Researcher: The target is an IclR-ED domain-containing protein: MQSTLGKRNPLHSTSLGKALLAFRDDDEIRERLSKMEMKKLAPRTITDPDELFAQLMQARAQGYAEEIEESEAGLRCMAVPVLDHAGKSVAAISIAFPLIRFDETRKPEYVRLLTAAGRAASTALGYG

The starting minibinder is: DDDDDDPIRIRIFVDDDDDDDVVTYRFNEPPALPSLLRRLMRIPNRVPRILRRRLAGDVDDDDFEDLFDALDDD

Folding the sequences together gives this model.
């Protein structure tokens, strides 16, 4: 099995995993989803591959992924991909907050910071 | 003490064919913008090297770990 992605960082429940998957080819995404064991790890963990796919498409469209209590109860995360020259995700960066510390009024600030960081890293890899 | 309130975490994952380890930085408070940007800007300089090494076929898991240790120092 060559599927080492997600060995220590579940792809279906973490914002890191969602950001990585969202910027891979649809064929790769379908293949991974077909083989994925989507364990319920926390109250809101997505366990339906169709629901996950929809979230990946939303993450792709908006430029970042998020999860609320999907990897761990009381945890809220957002992540962005780092893209190579071909637009393929090769890394991801996330901010994880204890749920009670997440400030909804600052969410746009967090998104802008993450997105700027992901763009800088992606540009360094030749994307764009 | 901030141990009673779970820290804010910045997590970085680099997709290496051999390993999918995650590097975690922990903060007691949200980091100041310049400090966070400095840490993140160092990562872009490391990731091109990882990609270049993967294409050349020279990189093993130990070199990957050394890259993230260097980010911590610089």
């Amino acid at each position: 099995m060559q599927s080492t992605l997600g060995k220590r960082n579940p792809l279906h429940s973490t914002s890191l995993g969602k950001a990585l998957l969202a910027f891979r080819d649809d064929d790769e995404i379908r293949e991974r989803l077909s083989k994925m064991e989507m364990k319920k790890l926390a109250p809101r963990t997505i366990t339906d591959p169709d629901e996950l796919f929809a979230q990946l498409m939303q993450a792709r469209a908006q430029g970042y992924a998020e999860e609320i209590e999907e990897s761990e109860a009381g945890l809220r995360c957002m992540a962005v991909p780092v893209l190579d020259h071909a637009g393929k995700s090769v890394a991801a960066i996330s901010i994880a907050f204890p749920l009670i510390r997440f400030d909804e009024t600052r969410k746009p600030e967090y998104v802008r910071l993450l997105t700027a960081a992901g763009r800088a890293a992606s540009t360094a890899l030749g994307y764009g | 003490d901030d141990d009673d309130d779970d820290p804010i975490r910045i997590r970085i994952f680099v997709d290496d064919d051999d390993d999918d380890d995650v590097v975690t930085y922990r903060f007691n408070e949200p980091p100041a913008l310049p400090s966070l940007l400095r840490r993140l800007m160092r990562i872009p300089n490391r990731v091109p090297r990882i990609l270049r090494r993967r294409l050349a076929g020279d990189v093993d898991d130990d070199d990957f770990e050394d890259l993230f240790d260097a980010l911590d120092d610089d």

Modeller: All structures and outcomes here are computed predictions, not measurements.

Researcher: Should I worry that D6L/D21E/L36K might wreck binding?

Modeller: Yes, binding is predicted to worsen. Originally, the binder's loop D6 rests against target P98, second-strand D21 pairs with target R8, and first-helix L36 meets target L113. The candidate cannot be placed reliably, so a penalty for putting charged lysine beside leucine is only an inference.

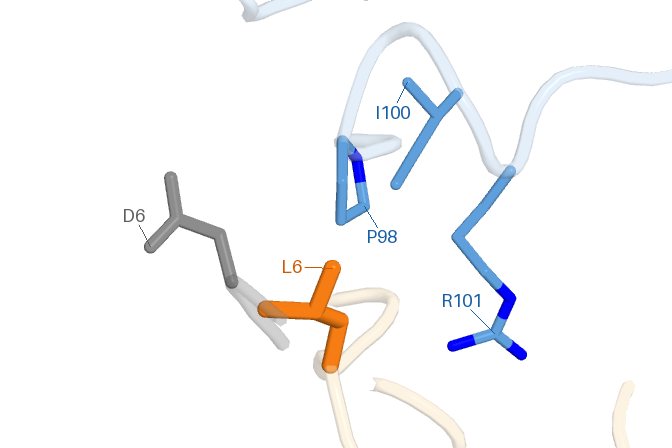
D6L near target P98, I100 and R101, with the old side chain gray, the new orange and target residues blue. Each close-up shows one of several predicted models, with close polar atoms joined by dashes; the text follows the consensus of the predictions, so the two can differ.

Researcher: Would you expect D20Q/P44G/N45G to loosen the binder's hold?

Modeller: No, the predicted hold is about the same. Second-strand Q20 hydrogen-bonds to target N9's backbone, where aspartate only grazed nearby residues, while the first-helix glycines contribute little contact. The binder shifts, losing first-strand packing on target A91 and I95. The starting design remains the baseline.

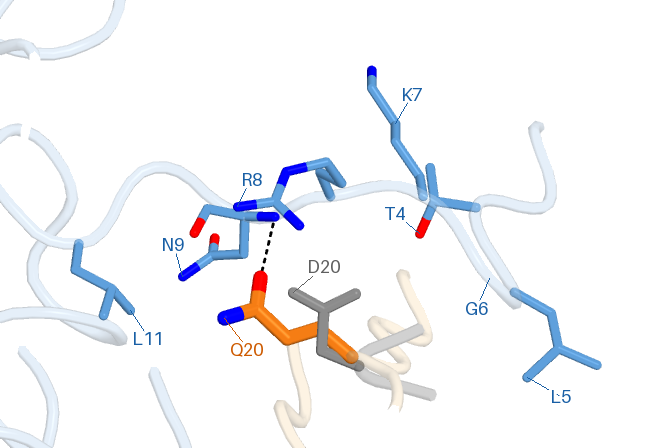
D20Q beside target K7, R8 and N9.

Researcher: Tell me plainly whether P7A/D20N/M41G/P44G helps or harms binding.

Modeller: Neither, really, in the prediction. Binder N20 gains a backbone hydrogen bond with target R8, while loop position 7 and helix positions 41 and 44 stay peripheral. Binder F13 gains packing as the pose shifts, but V14 and L51 lose theirs, perhaps cancelling the benefit.

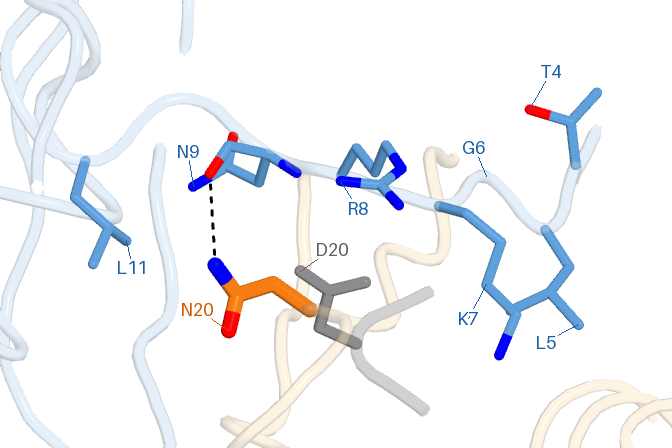
D20N beside target R8, N9 and L11.

Researcher: Does D5E/I10E/L40G compromise recognition of the target?

Modeller: Yes, predicted recognition suffers, and no dependable pose emerges. In the baseline, the binder's loop D5 touches target R101, helix L40 skims target I93 and A117, and first-strand I10 lies against target I95. Glutamate plausibly suits that last, hydrophobic contact poorly, though its effect isn't isolated.

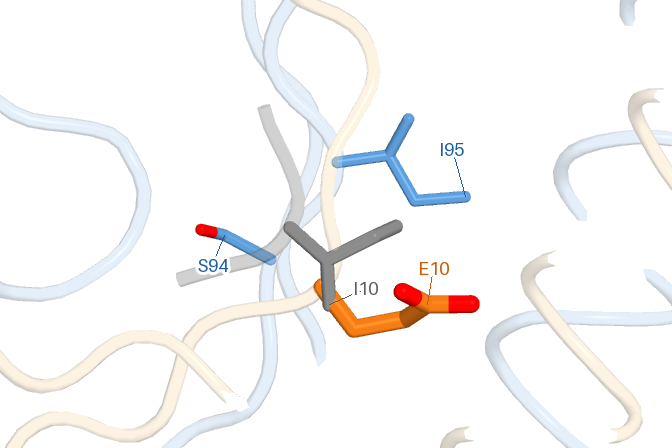
I10E near target S94 and I95.

Researcher: How does R9Q/D20Q/M41G/P48A look for binding?

Modeller: Very promising: predicted binding improves greatly, making this the baseline. First-strand Q9 keeps the backbone bond to target A96, while binder Q20 lies against target R8 and bonds to N9's backbone. Glutamine reaches farther than aspartate and can donate hydrogen bonds. Shrinking helix positions 41 and 48 removes contacts with target A120 and A124, perhaps letting the binder resettle. D20Q also appears in a neutral candidate, so credit belongs to the combination.

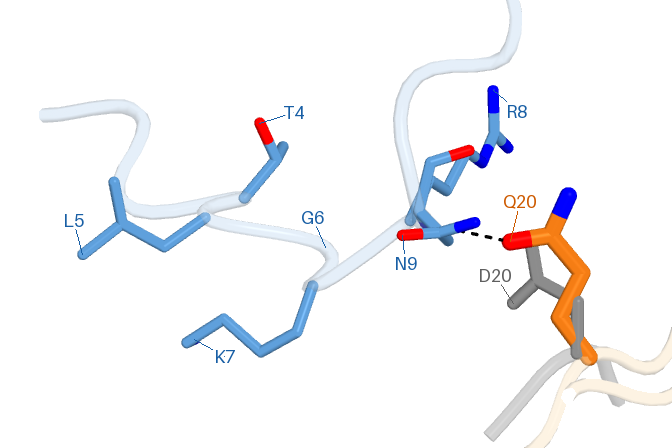
D20Q alongside target R8 and N9.

Researcher: I'm worried D6Y/R11Y/Q20R might ruin binding. Should I be?

Modeller: Yes, predicted binding falls sharply, with no trustworthy pose. In the baseline, binder D6 contacts target P98 and R101, first-strand R11 leans on target L16, and Q20 engages target R8 and N9. Repulsion between the new arginine and target R8 is one possible cause.

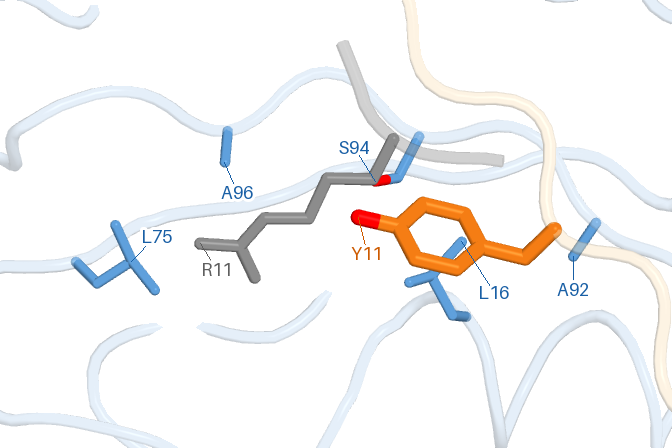
R11Y overlaid on the earlier pose, near target L16, L75 and S94.

Researcher: Would N28P/L36A/R54F loosen the hold?

Modeller: Yes, the modelled hold loosens. The binder's loop loses N28's backbone bond to target R101. In its first helix, alanine gives up L36's packing on target L113 and A117, and phenylalanine forfeits R54's salt bridge with target D84, merely brushing target L5.

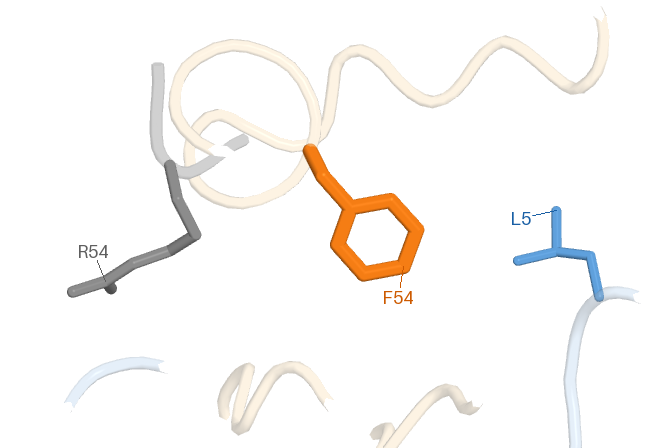
R54F near target L5, with the old binder overlaid on the new pose.

Researcher: Plainly, does R11W/L33F/L67I help or harm?

Modeller: It harms predicted binding badly. In the baseline, binder R11 meets target L16, first-helix L33 meets target L113, A116 and A117, and second-helix L67 meets target A124. The aromatic rings may crowd these sites, but there is no reliable pose to confirm that.

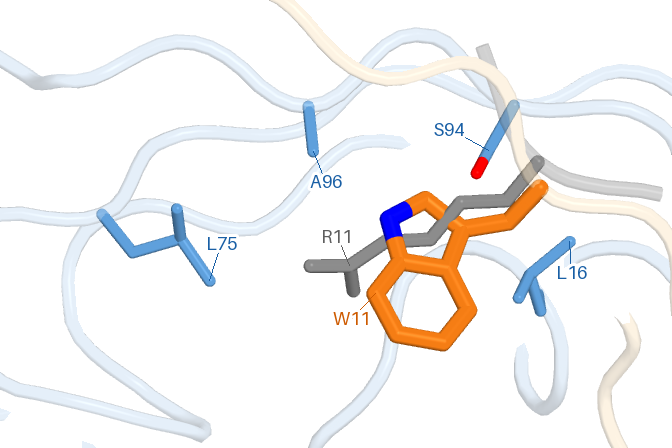
R11W among target L16, L75, S94 and A96.

Researcher: Does I12V/Q20N/R54F compromise recognition?

Modeller: Yes, recognition is predicted to weaken. First-strand position 12 only grazes target A92 either way. The binder's shorter N20 loses the bond to target N9, suggesting reach matters, and F54 again gives up contacts with target D84 and V90.

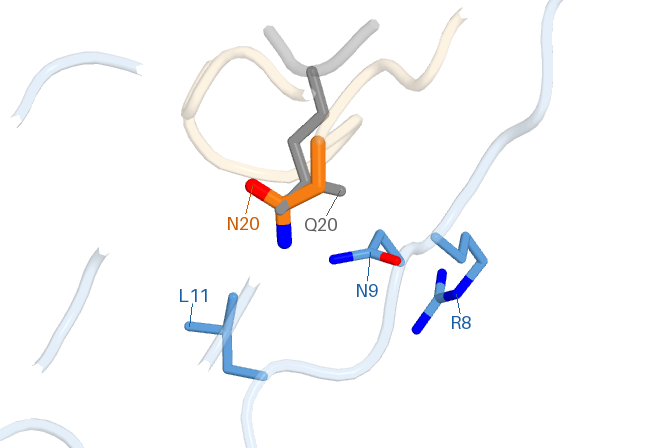
Q20N beside target R8, N9 and L11.

Researcher: How does V22T/N28P/V59L look?

Modeller: Predicted binding improves greatly, and this becomes the baseline. Second-strand position 22, previously unengaged, forms a backbone bond with target G6. Threonine suits strands and is more polar than valine, which may favor this pairing. Binder P28 loses the bond to target R101, and loop position 59 stays out of contact. The pose shifts, adding first-strand packing on target I93 and A96; no single substitution can claim the gain.

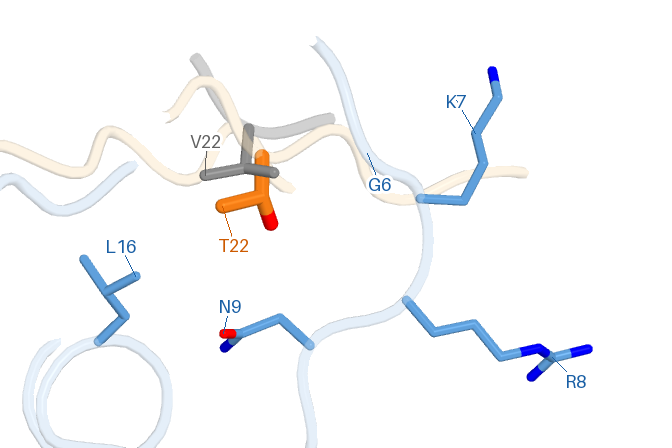
V22T near target G6, N9 and L16.

Researcher: Should I fear that Y25V/L51V/F68H/D72T wrecks binding?

Modeller: It is predicted to weaken it. Second-strand position 25 trades target Q2 for M1, and first-helix V51 loses target A91. In the second helix, H68 keeps target S3 but lacks F68's packing on target T4 and L5, while T72 loses aspartate's hydrogen bonds to target S3. A poorer grip on the target's N-terminal stretch may be responsible.

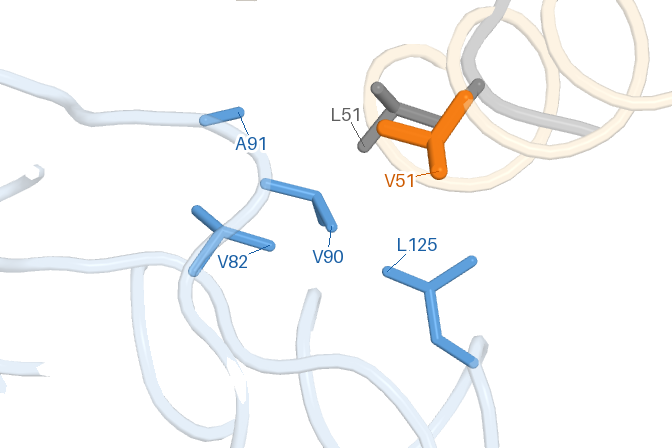
L51V among target V82, V90, A91 and L125.

Researcher: Would you expect D19H/Y25D/F68L to loosen the hold?

Modeller: Yes, the computed hold loosens greatly. The binder loses loop D19's salt bridge with target K7 and Y25's packing on target Q2. Position 68 leaves target S3, T4 and L5 for the helix around A117, and binder T22 loses its backbone pairing. Again, the target's N-terminal stretch seems important.

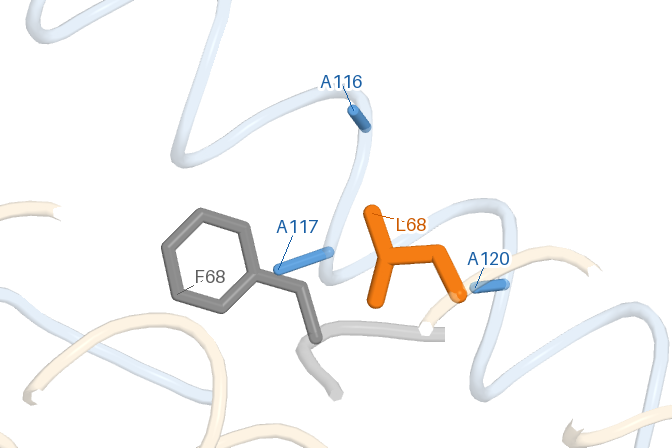
F68L near target A116, A117 and A120, with the old binder overlaid on the new pose.

Researcher: Tell me whether Q9W/R11N/L37F helps or harms.

Modeller: It does severe harm to predicted binding. Yet binder W9 adds target L75, and first-helix F37 adds target I95 and Y110. Binder N11 swaps packing on target A96 for another hydrogen bond to S94. Some contacts disappear elsewhere, including the salt bridge to target K7, but the local changes don't explain so large a drop.

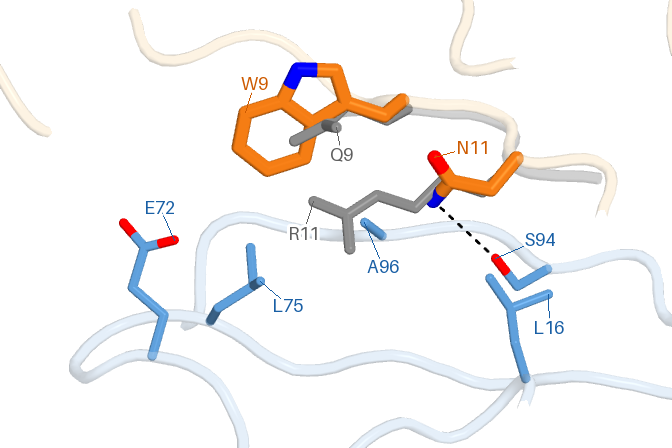
R11N and Q9W near target L16, L75, S94 and A96.

Researcher: Does P7A/F13M/L51V compromise recognition?

Modeller: No, predicted recognition improves, and the baseline takes all three substitutions. Loop position 7 stays peripheral. First-strand M13 keeps target N9, L11, L16 and the backbone bond to A92, but loses L20; binder V51 loses target A91. Elsewhere, binder D6 gains a salt bridge with target R101. Flexible methionine may fit more easily than a rigid ring, though nothing isolates it.

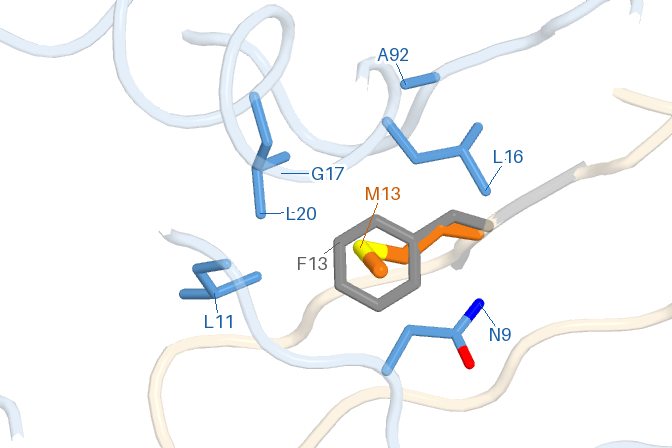
F13M among target N9, L11, L16, L20 and A92.

Researcher: How does I10L/D19E/E65R look for binding?

Modeller: Unremarkable: predicted binding is about unchanged, so the baseline stays. Binder position 10 remains hydrophobic, exchanging target I95 for I93. Loop position 19 loses a glancing contact with target R8, and second-helix position 65 makes no lasting contact either way.

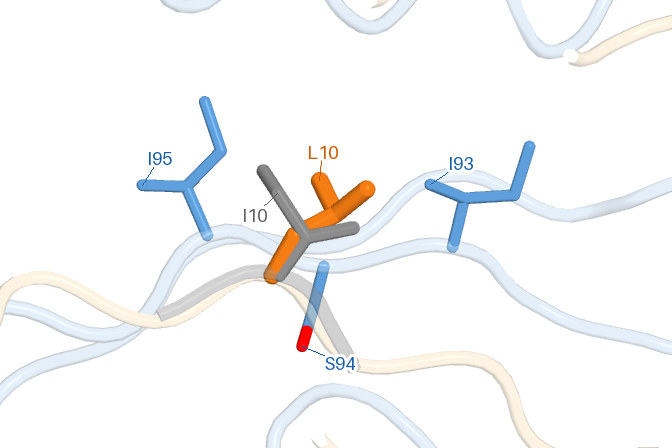
I10L beside target I93, S94 and I95.

Researcher: I'm worried about Q20D/T24I/P34E. Should I be?

Modeller: Yes, binding is predicted to worsen greatly. Binder position 20 leaves target N9 for L11 and E37, and position 24 switches backbone partners from target T4 to K7, suggesting the second strand slips out of register. First-helix position 34, previously unengaged, pairs with target R106 but sits near the like charge of target E109.

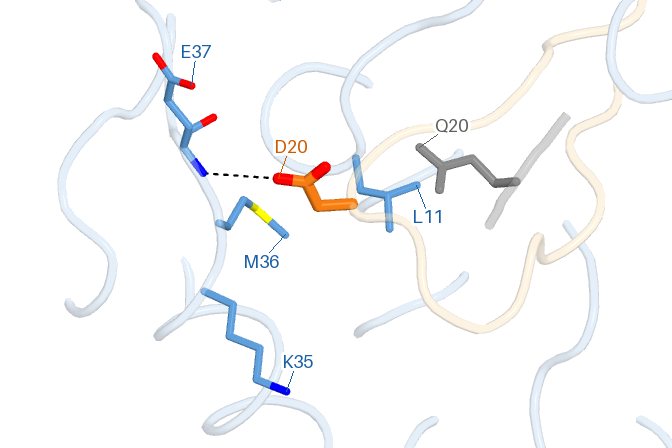
Q20D near target L11 and E37, with the old binder overlaid on the new pose.

Researcher: Which design comes out best overall?

Modeller: The one carrying P7A/R9Q/F13M/D20Q/V22T/N28P/M41G/P48A/L51V/V59L, predicted to bind far better than the start: DDDDDDAIQIRIMVDDDDDQDTVTYRFPEPPALPSLLRRLGRIPNRVARIVRRRLAGDLDDDDFEDLFDALDDD

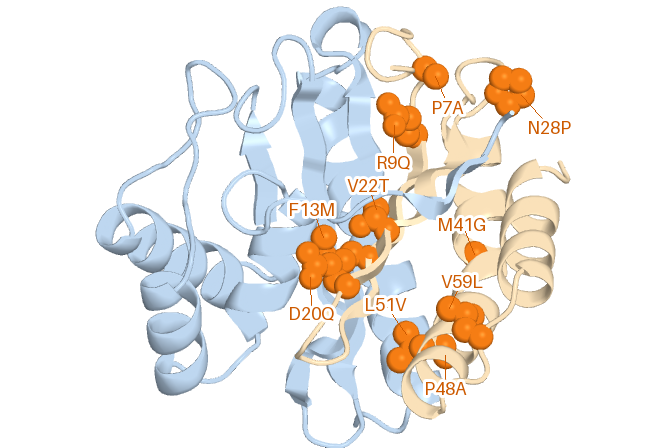
The final complex, with the target pale blue, the binder pale orange and side chains differing from the start as orange spheres.

Researcher: What does this target want from a binder?

Modeller: The predictions favor backbone pairing along two binder strands: positions 9, 11, 13 and 15 with target A96, S94, A92 and V90, and positions 22, 24 and 26 with target G6, T4 and Q2.

On the binder's strands, they favor hydrophobic side chains at 10, 12 and 13, a long arginine at 11, glutamine at 20, and threonines at 22 and 24. Binder D6 and D15 complement target arginines. Helix leucines at 33, 36, 37 and 40 cover the patch around target Y110 and L113, while binder aromatics Y25 and F68 meet the target's N-terminal stretch.

They disfavor candidates that replace R11 or R54, put charge at 10 or 36, remove those aromatics, or shift the second strand's register. Because the substitutions come in groups, each single-position preference remains an inference.